# Designing a minibinder for the strand edge of desulfoferrodoxin

An exposed β-strand poses a double chemical problem: its backbone offers hydrogen bonds only to a well-aligned partner, while its side chains mix oily surfaces with charges. Here that strand belongs to desulfoferrodoxin from Fusobacteriaceae, and the partner is an 80-residue minibinder. All structures and outcomes below are computed predictions, not measurements.

Target sequence: MRKDFIKLECGALAQVISGEGCDKGVEVISAKTQDAATEKHVPYVEEKENGYLVRIGKDAKHPMLAEHYIEFIELEVDGDTLYRKYLKPEQEPEAFFEVPKGKEVIAREYCNIHGLWINK

Starting binder: DPFRLDLESKEDVREAFDAASAVLSRAVKDGEADEATIVGDLKKKSVSITLSFKGKKKITFEEIKKRVEKFAKAYGIKIN

Structure prediction before any mutation:
């Protein structure tokens, strides 16, 4: 599925639906894979009996405040299925996805302050 | 309960997923739903949507379905 995210000058996050290689006049957002010293953003995927639990992050919970929170969590399985859960402040920074186990599992999350993150 | 869009092609799945995401992101931010999950399945050629509410429902899934279908049709996506 198409995964390119762009940041508009007004602060809005958008995703490219169609087309390739168009980055004129916008900033293409690349997913980050290295946590900051005091916060854990890299998604952590735990296998469960009937699916995957994705936590943000592994050892400490990311804040879920009105001004600083995880807006969505994604899980992609075998390049065939994409799950996205939208969250609100005051919720847990996690998402459980009830899915058949796959061979390749990728997780992403978007923080309204610190951008897009991916587990490698 | 999830509602499901059955689509004609894998390309339509990608576009329908993005259309649904726009509608649901807004609904969650506006407080009409507390959580929303979207599932795009290329093999099944479908997009499924699940809504969660912490208290009383502020919007029905039929209202969300109408918004998603309207938005998808505006982009030329054929829904089976």
């Amino acid at each position: 599925m198409r995964k390119d995210f762009i940041k508009l000058e007004c602060g809005a996050l958008a995703q490219v639906i169609s087309g390739e290689g168009c980055d004129k006049g916008v900033e293409v957002i690349s997913a980050k894979t290295q946590d900051a010293a005091t916060e854990k953003h890299v998604p952590y995927v735990e296998e469960k009996e009937n699916g995957y639990l994705v936590r943000i992050g592994k050892d400490a919970k990311h804040p879920m405040l009105a001004e600083h929170y995880i807006e969505f969590i994604e899980l992609e399985v075998d390049g065939d299925t994409l799950y996205r859960k939208y969250l609100k402040p005051e919720q847990e920074p996690e998402a459980f996805f009830e899915v058949p186990k796959g061979k390749e599992v990728i997780a992403r999350e978007y923080c309204n302050i610190h951008g897009l993150w991916i587990n490698k | 309960d999830p509602f499901r869009l059955d689509l004609e092609s894998k390309e339509d799945v990608r576009e329908a997923f993005d259309a649904a995401s726009a509608v649901l992101s807004r609904a969650v931010k506006d407080g009409e739903a507390d959580e929303a999950t979207i599932v795009g399945d290329l093999k099944k050629k479908s997009v499924s949507i699940t809504l969660s509410f912490k208290g009383k429902k502020k919007i029905t899934f039929e209202e969300i379905k109408k918004r998603v279908e309207k938005f998808a049709k505006a982009y030329g996506i054929k829904i089976n």

In the starting design, Ala36, Ile38 and Gly40 of binder strand 2 pair with the backbone of target Tyr86, Arg84 and Leu82. Binder helix 1 lies over the side chains of those same residues. Each mutant is built on the best design so far, called the current lead, and every change is in the binder.

## The paired strand and the helix beside it

Is the G40A mutant predicted to improve on the starting design?

Result: No, it is roughly equal. Binder Ala40 keeps the backbone hydrogen bond to target Leu82, so a methyl group appears to fit without adding anything useful. Elsewhere, binder Arg14 loses contact with target Met1. The starting design remains the current lead.

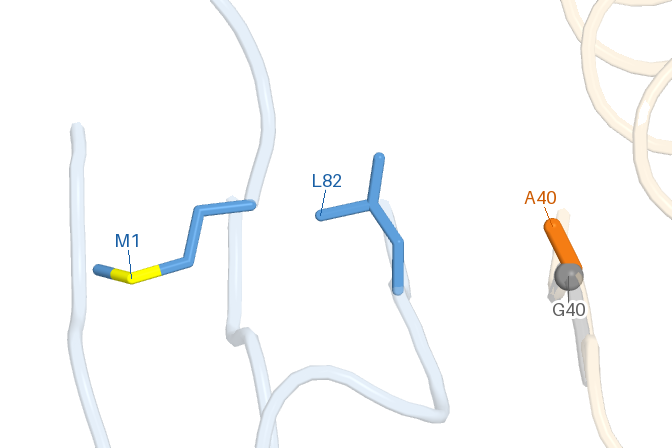
G40A is shown near target Met1 and Leu82, with the old side chain gray, the new one orange and target residues blue. Only one of the repeated predictions is pictured each time, with dashes for its possible hydrogen bonds; the description keeps to bonds found in a majority of the models.

Does S21G reduce the binder's predicted affinity?

Result: No, it raises it. In helix 1, binder Ser21 hydrogen-bonds to target Arg84 and rests against target Tyr86, whereas glycine bonds to that tyrosine through its backbone. Removing the side chain may let the helix settle more favorably: binder Asp18 gains a salt bridge to target Arg2, and binder Glu15 and Phe17 reach target Ser18 and Tyr83. This mutant becomes the current lead.

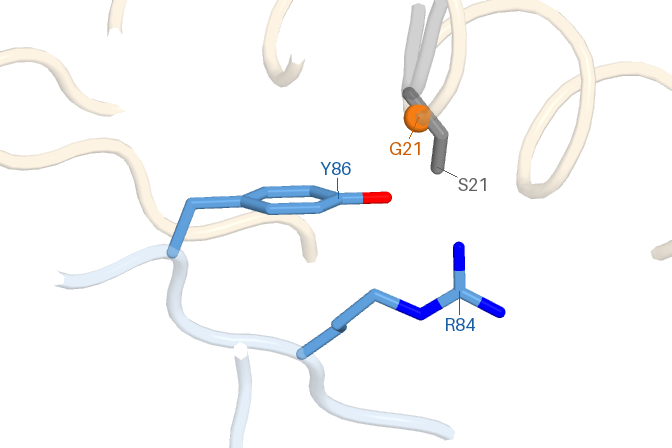
S21G is shown with target Arg84 and Tyr86.

## The charged rim

How does K29R/E35F/L42T/K43F change predicted affinity?

Result: It probably lowers it greatly. Binder Lys29 in helix 1, Glu35 in strand 2 and Lys43 in the following loop give up salt bridges to target Glu71, Lys85 and Asp80, respectively. The phenylalanines still touch their neighbors but cannot pair with a charge, and binder Arg29 only grazes target Tyr69. Binder Thr42 adds a hydrogen bond to the backbone of target Asp80. Lost charge pairing may explain the drop, but no change is isolated.

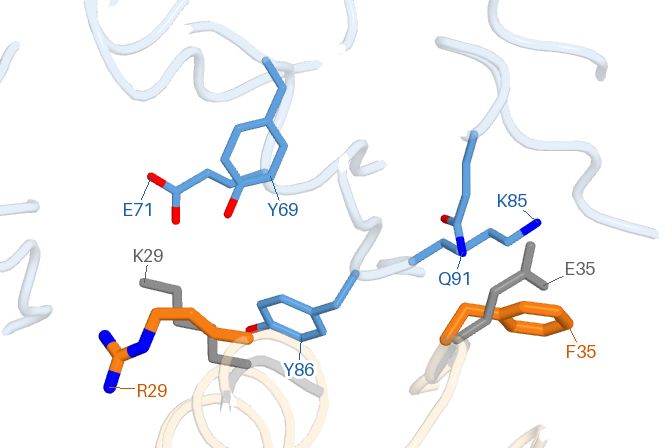
E35F and K29R are shown with target Tyr69, Glu71, Lys85, Tyr86 and Gln91.

Is E11A/K29E/D34N/E35I expected to bind more tightly than the current lead?

Result: No, far less tightly in the prediction. Binder positions 29, 34 and 35 lose their salt bridges to target Glu71, Lys88 and Lys85, while binder position 11 has no stable contact before or after. K29E also puts a negative charge near target Glu71, which could add repulsion, though the blame cannot be divided. The S21G design stays the current lead.

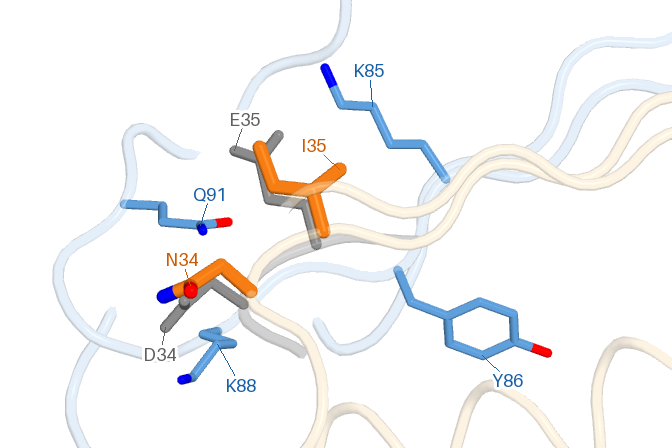
D34N and E35I are shown with target Lys85, Tyr86, Lys88 and Gln91.

## The face of helix 1

What is the expected binding outcome of E15R/F17Y/I38V/A74K?

Result: Likely improved relative to the current lead. Binder Tyr17 keeps the ring's packing against target Leu82 and Arg84, and adds hydrogen bonds to target Glu74 and the Arg84 backbone. Binder position 15 shifts from target Ser18 to Ile17. On strand 2, the smaller Val38 retains its backbone pairing and now nestles against target Arg84, while Lys74 in binder helix 2 just brushes target Glu9. Binder Asp18 also gains contacts with target Ala14 and the Gln15 backbone, but loses its bridge to target Arg2. Helix 1 may be better seated overall, although no single change can take the credit. All four pass into the new current lead.

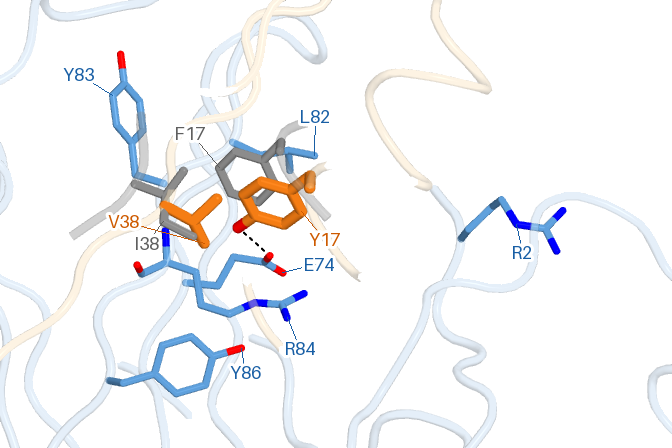
F17Y and I38V are shown with target Arg2, Glu74, Leu82, Tyr83, Arg84 and Tyr86.

Should R15K/Y17F/A22V/K29N be considered a predicted gain-of-binding mutant?

Result: No, it is predicted to lose binding. Binder Phe17 lacks the tyrosine's hydrogen bonds, and the shorter, neutral Asn29 cannot form the salt bridge to target Glu71. Binder Lys15 still lies against target Ile17, and binder Val22, like the alanine before it, hardly meets the target. The missing polar contacts are possible causes, but this mutant cannot separate them. It is set aside.

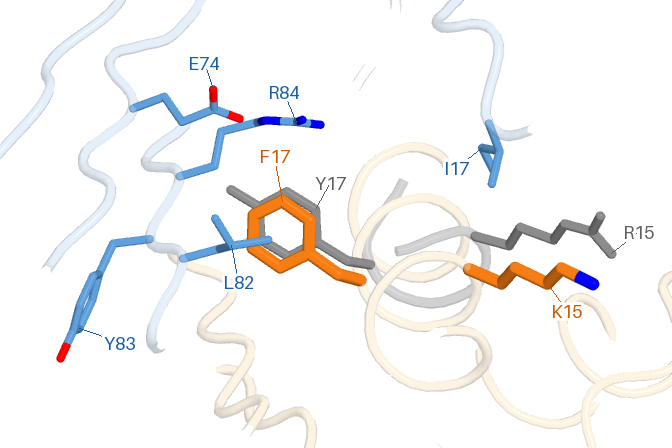
Y17F and R15K are shown with target Ile17, Glu74, Leu82, Tyr83 and Arg84.

## Along strand 2 and its loop

Is G40N predicted to improve on the current lead?

Result: No, it is a step backward. Binder Asn40 keeps the strand pairing with target Leu82 and adds both packing and a further hydrogen bond there. However, binder Val38 and Lys43 lose their packing against target Arg84 and Asp80. Since alanine is tolerated here, the larger, polar side chain may disturb its neighbors.

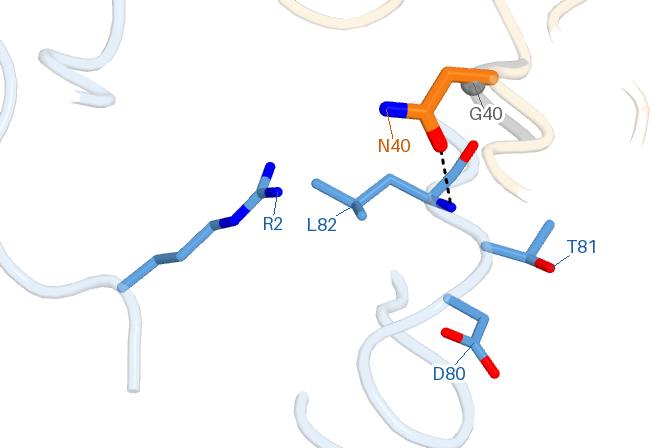
G40N is shown with target Arg2, Asp80, Thr81 and Leu82.

Does V28T/D34L/E35M/F71L reduce predicted affinity?

Result: Yes, it reduces it sharply. In the current lead, binder Val28 and Asp34 meet target Lys88 through packing and a salt bridge, binder Glu35 skims target Tyr86 and Gln91, and Phe71 in binder helix 2 covers target Leu8 and Cys10. The mutant cannot be placed reliably on the target, so its contacts and the cause of the drop are unknown.

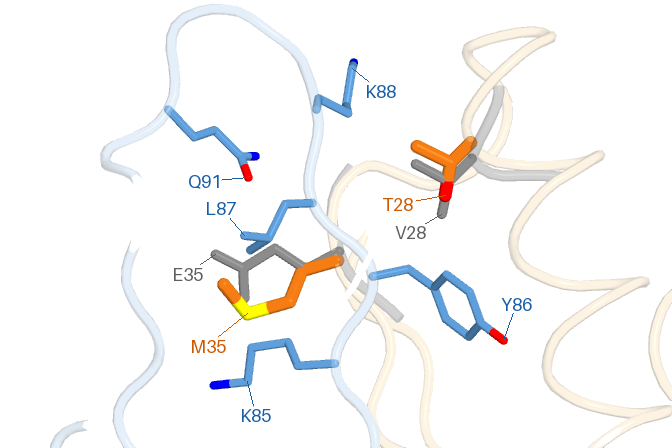
E35M and V28T are shown with target Lys85, Tyr86, Leu87, Lys88 and Gln91, with the mutant laid onto the earlier design's pose.

How does A36K change the modelled affinity?

Result: It probably lowers it by a wide margin. Binder Lys36 keeps the backbone bond to target Tyr86 and now presses against that residue. Meanwhile, binder Leu24 leaves target Tyr86, binder Asp34 loses its hydrogen bond to target Gln91, and binder Val38 loses its packing with target Arg84. A long, charged side chain plausibly crowds the place where the binder's helix and strand converge on the tyrosine.

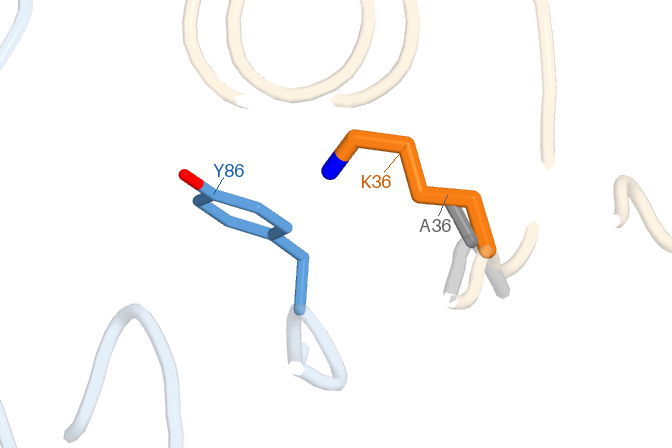
A36K is shown with target Tyr86.

Is K43R expected to bind more tightly than the current lead?

Result: No, about as tightly in the prediction. At this binder loop position, arginine leans on target Asp80 just as lysine does. Both are long and positive, which may make them interchangeable. The current lead keeps lysine.

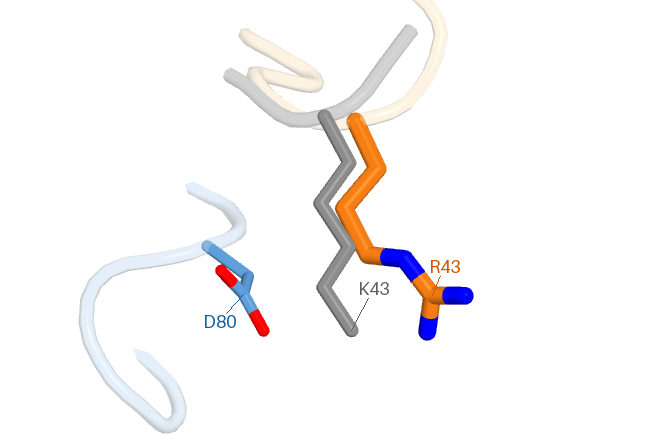
K43R is shown with target Asp80.

What is the expected binding outcome of D34N alone?

Result: Likely comparable to the current lead. The neutral amide on binder strand 2 gives up the salt bridge to target Lys88, and the hydrogen bond to target Gln91 also goes. These contacts appear dispensable, suggesting that the earlier drop with E11A/K29E/D34N/E35I involves its other changes. Aspartate stays.

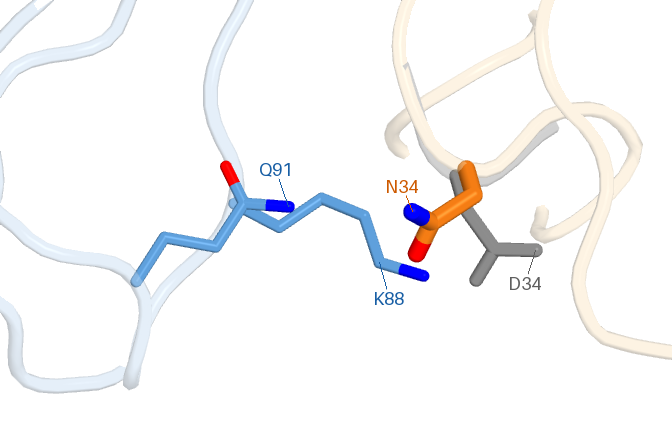
D34N is shown with target Lys88 and Gln91.

## Around target Leu82 and Arg84

Should Y17F alone count as a predicted gain-of-binding mutant?

Result: No, the predicted effect is neutral. Binder Phe17 loses the hydrogen bonds to target Glu74 and Arg84 but sits against target Leu82, Tyr83 and Arg84. Binder Glu35 also regains its salt bridge to target Lys85. The hydroxyl thus seems optional, and is unlikely by itself to explain either earlier result involving this position. Tyrosine stays.

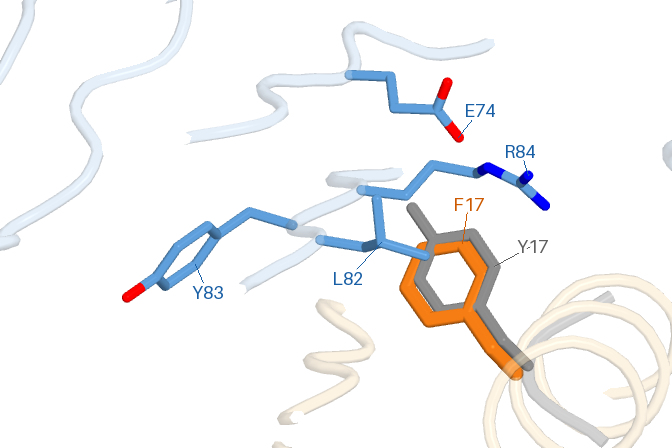
Y17F is shown with target Glu74, Leu82, Tyr83 and Arg84.

Is L42M predicted to be an improvement?

Result: No, it is roughly equal. In the binder loop, methionine preserves leucine's backbone bond and packing with target Asp80, as might be expected of a similarly sized nonpolar residue. The change is not kept.

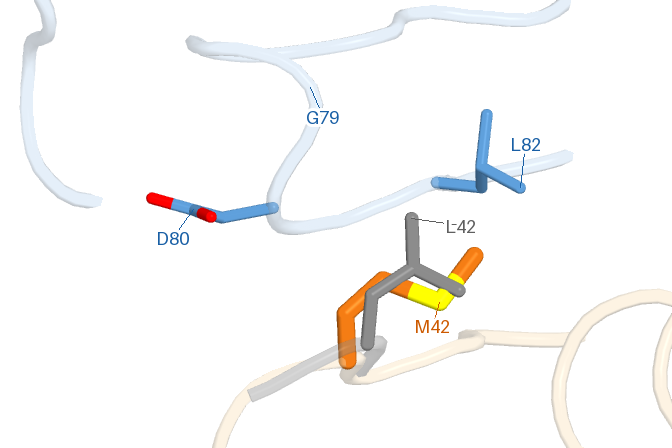
L42M is shown with target Gly79, Asp80 and Leu82.

Does D18E/E35K/G40V/L42F reduce the computed affinity?

Result: Yes, it reduces it severely. In the current lead, binder Asp18 touches target Ala14, bonds to the backbone of target Gln15 and pairs with target Arg84. The mutant lengthens that acid, reverses the charge at binder position 35, and adds bulk where the binder backbone meets target Leu82 and Asp80. Any of these could matter, but no dependable arrangement of the complex emerges to show which.

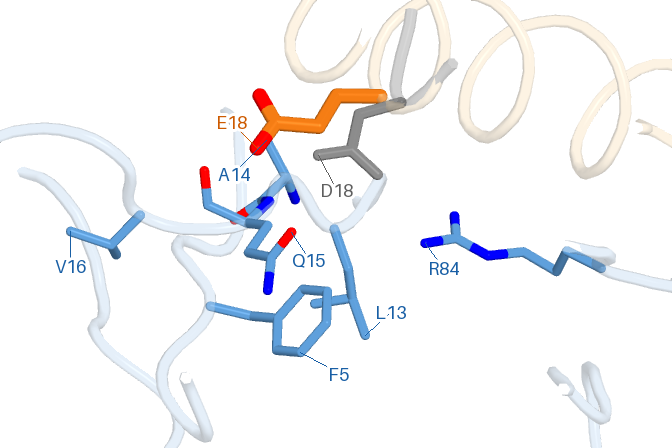
D18E is shown with target Phe5, Leu13, Ala14, Gln15, Val16 and Arg84, with the mutant laid onto the earlier design's pose.

## The outer helix contacts

How does Y75R change predicted affinity?

Result: It probably leaves it unchanged. Tyr75 in binder helix 2 only grazes target Glu9, and arginine finds no lasting partner despite its complementary charge. Binder Phe71 also loses contact with target Leu8 and Cys10, suggesting that this patch contributes little. The current lead stands.

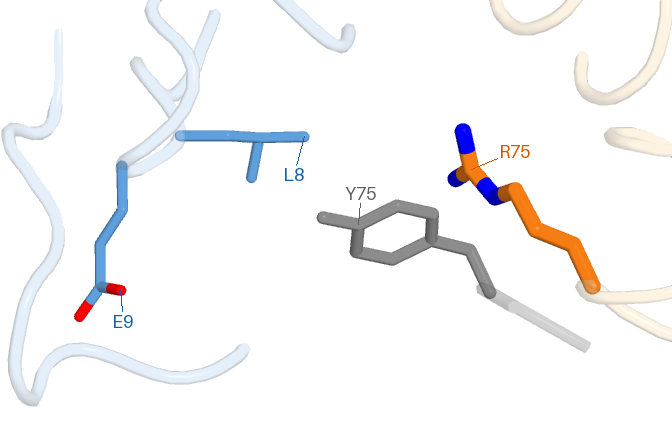
Y75R is shown with target Leu8 and Glu9.

Is E11I expected to bind more tightly than the current lead?

Result: No, predicted binding is about as tight. Glu11 in binder helix 1 rests on target Ile17. Isoleucine is a closer chemical match to that oily residue, yet scarcely reaches it, which may explain the lack of benefit. The change is not kept.

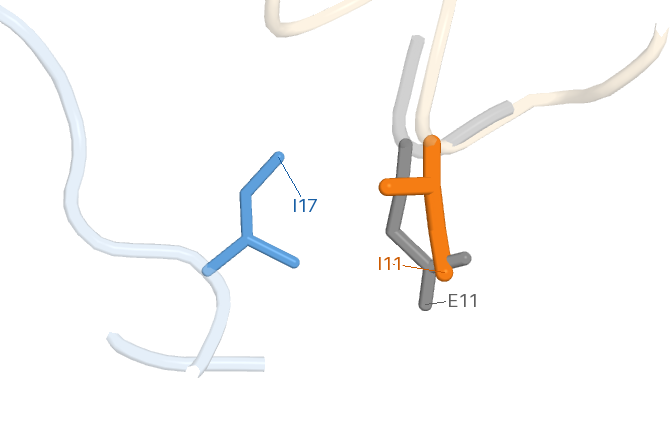
E11I is shown with target Ile17.

## The interface as a whole

The best design carries E15R/F17Y/S21G/I38V/A74K. Its predicted binding is far better than the start's, and its interface is modelled with confidence.

Final binder: DPFRLDLESKEDVRRAYDAAGAVLSRAVKDGEADEATVVGDLKKKSVSITLSFKGKKKITFEEIKKRVEKFAKKYGIKIN

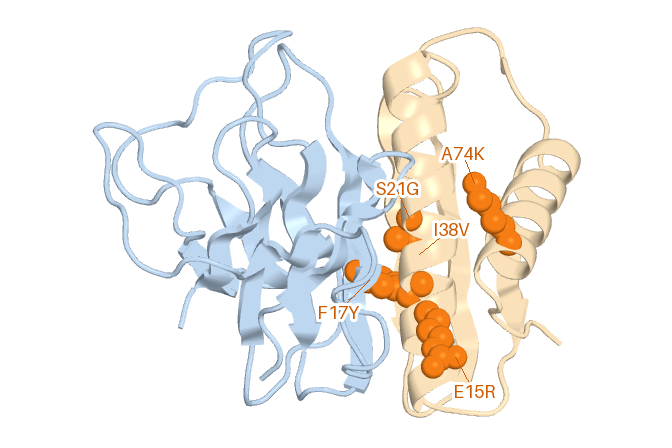
The whole final complex is shown with the target pale blue, the binder pale orange and side chains that differ from the start as orange spheres.

The predictions favor a binder whose backbone at positions 36, 38, 40 and 42 pairs with target Tyr86, Arg84, Leu82 and Asp80. Small side chains suit several of the closest approaches: alanine at binder position 36, glycine or alanine at 40, and glycine at 21, the only change that helps on its own.

On binder helix 1, the favored design places an aromatic ring at 17, either tyrosine or phenylalanine, over target Leu82 and Arg84. It also pairs binder Asp18 with target Arg84 and binder Lys29 with target Glu71. Keeping these charges, along with binder Glu35, looks prudent, although the evidence comes only from combined changes, as it does for binder Arg15, Val38 and Lys74.

There is some freedom at the margins, where the binder accepts Ile11, Asn34, Met42, Arg43 or Arg75 individually. The predictions argue against lysine at 36, asparagine at 40, and removing several rim salt bridges at once. Along this strand, an added contact appears to be a poor trade when it displaces the packing around it.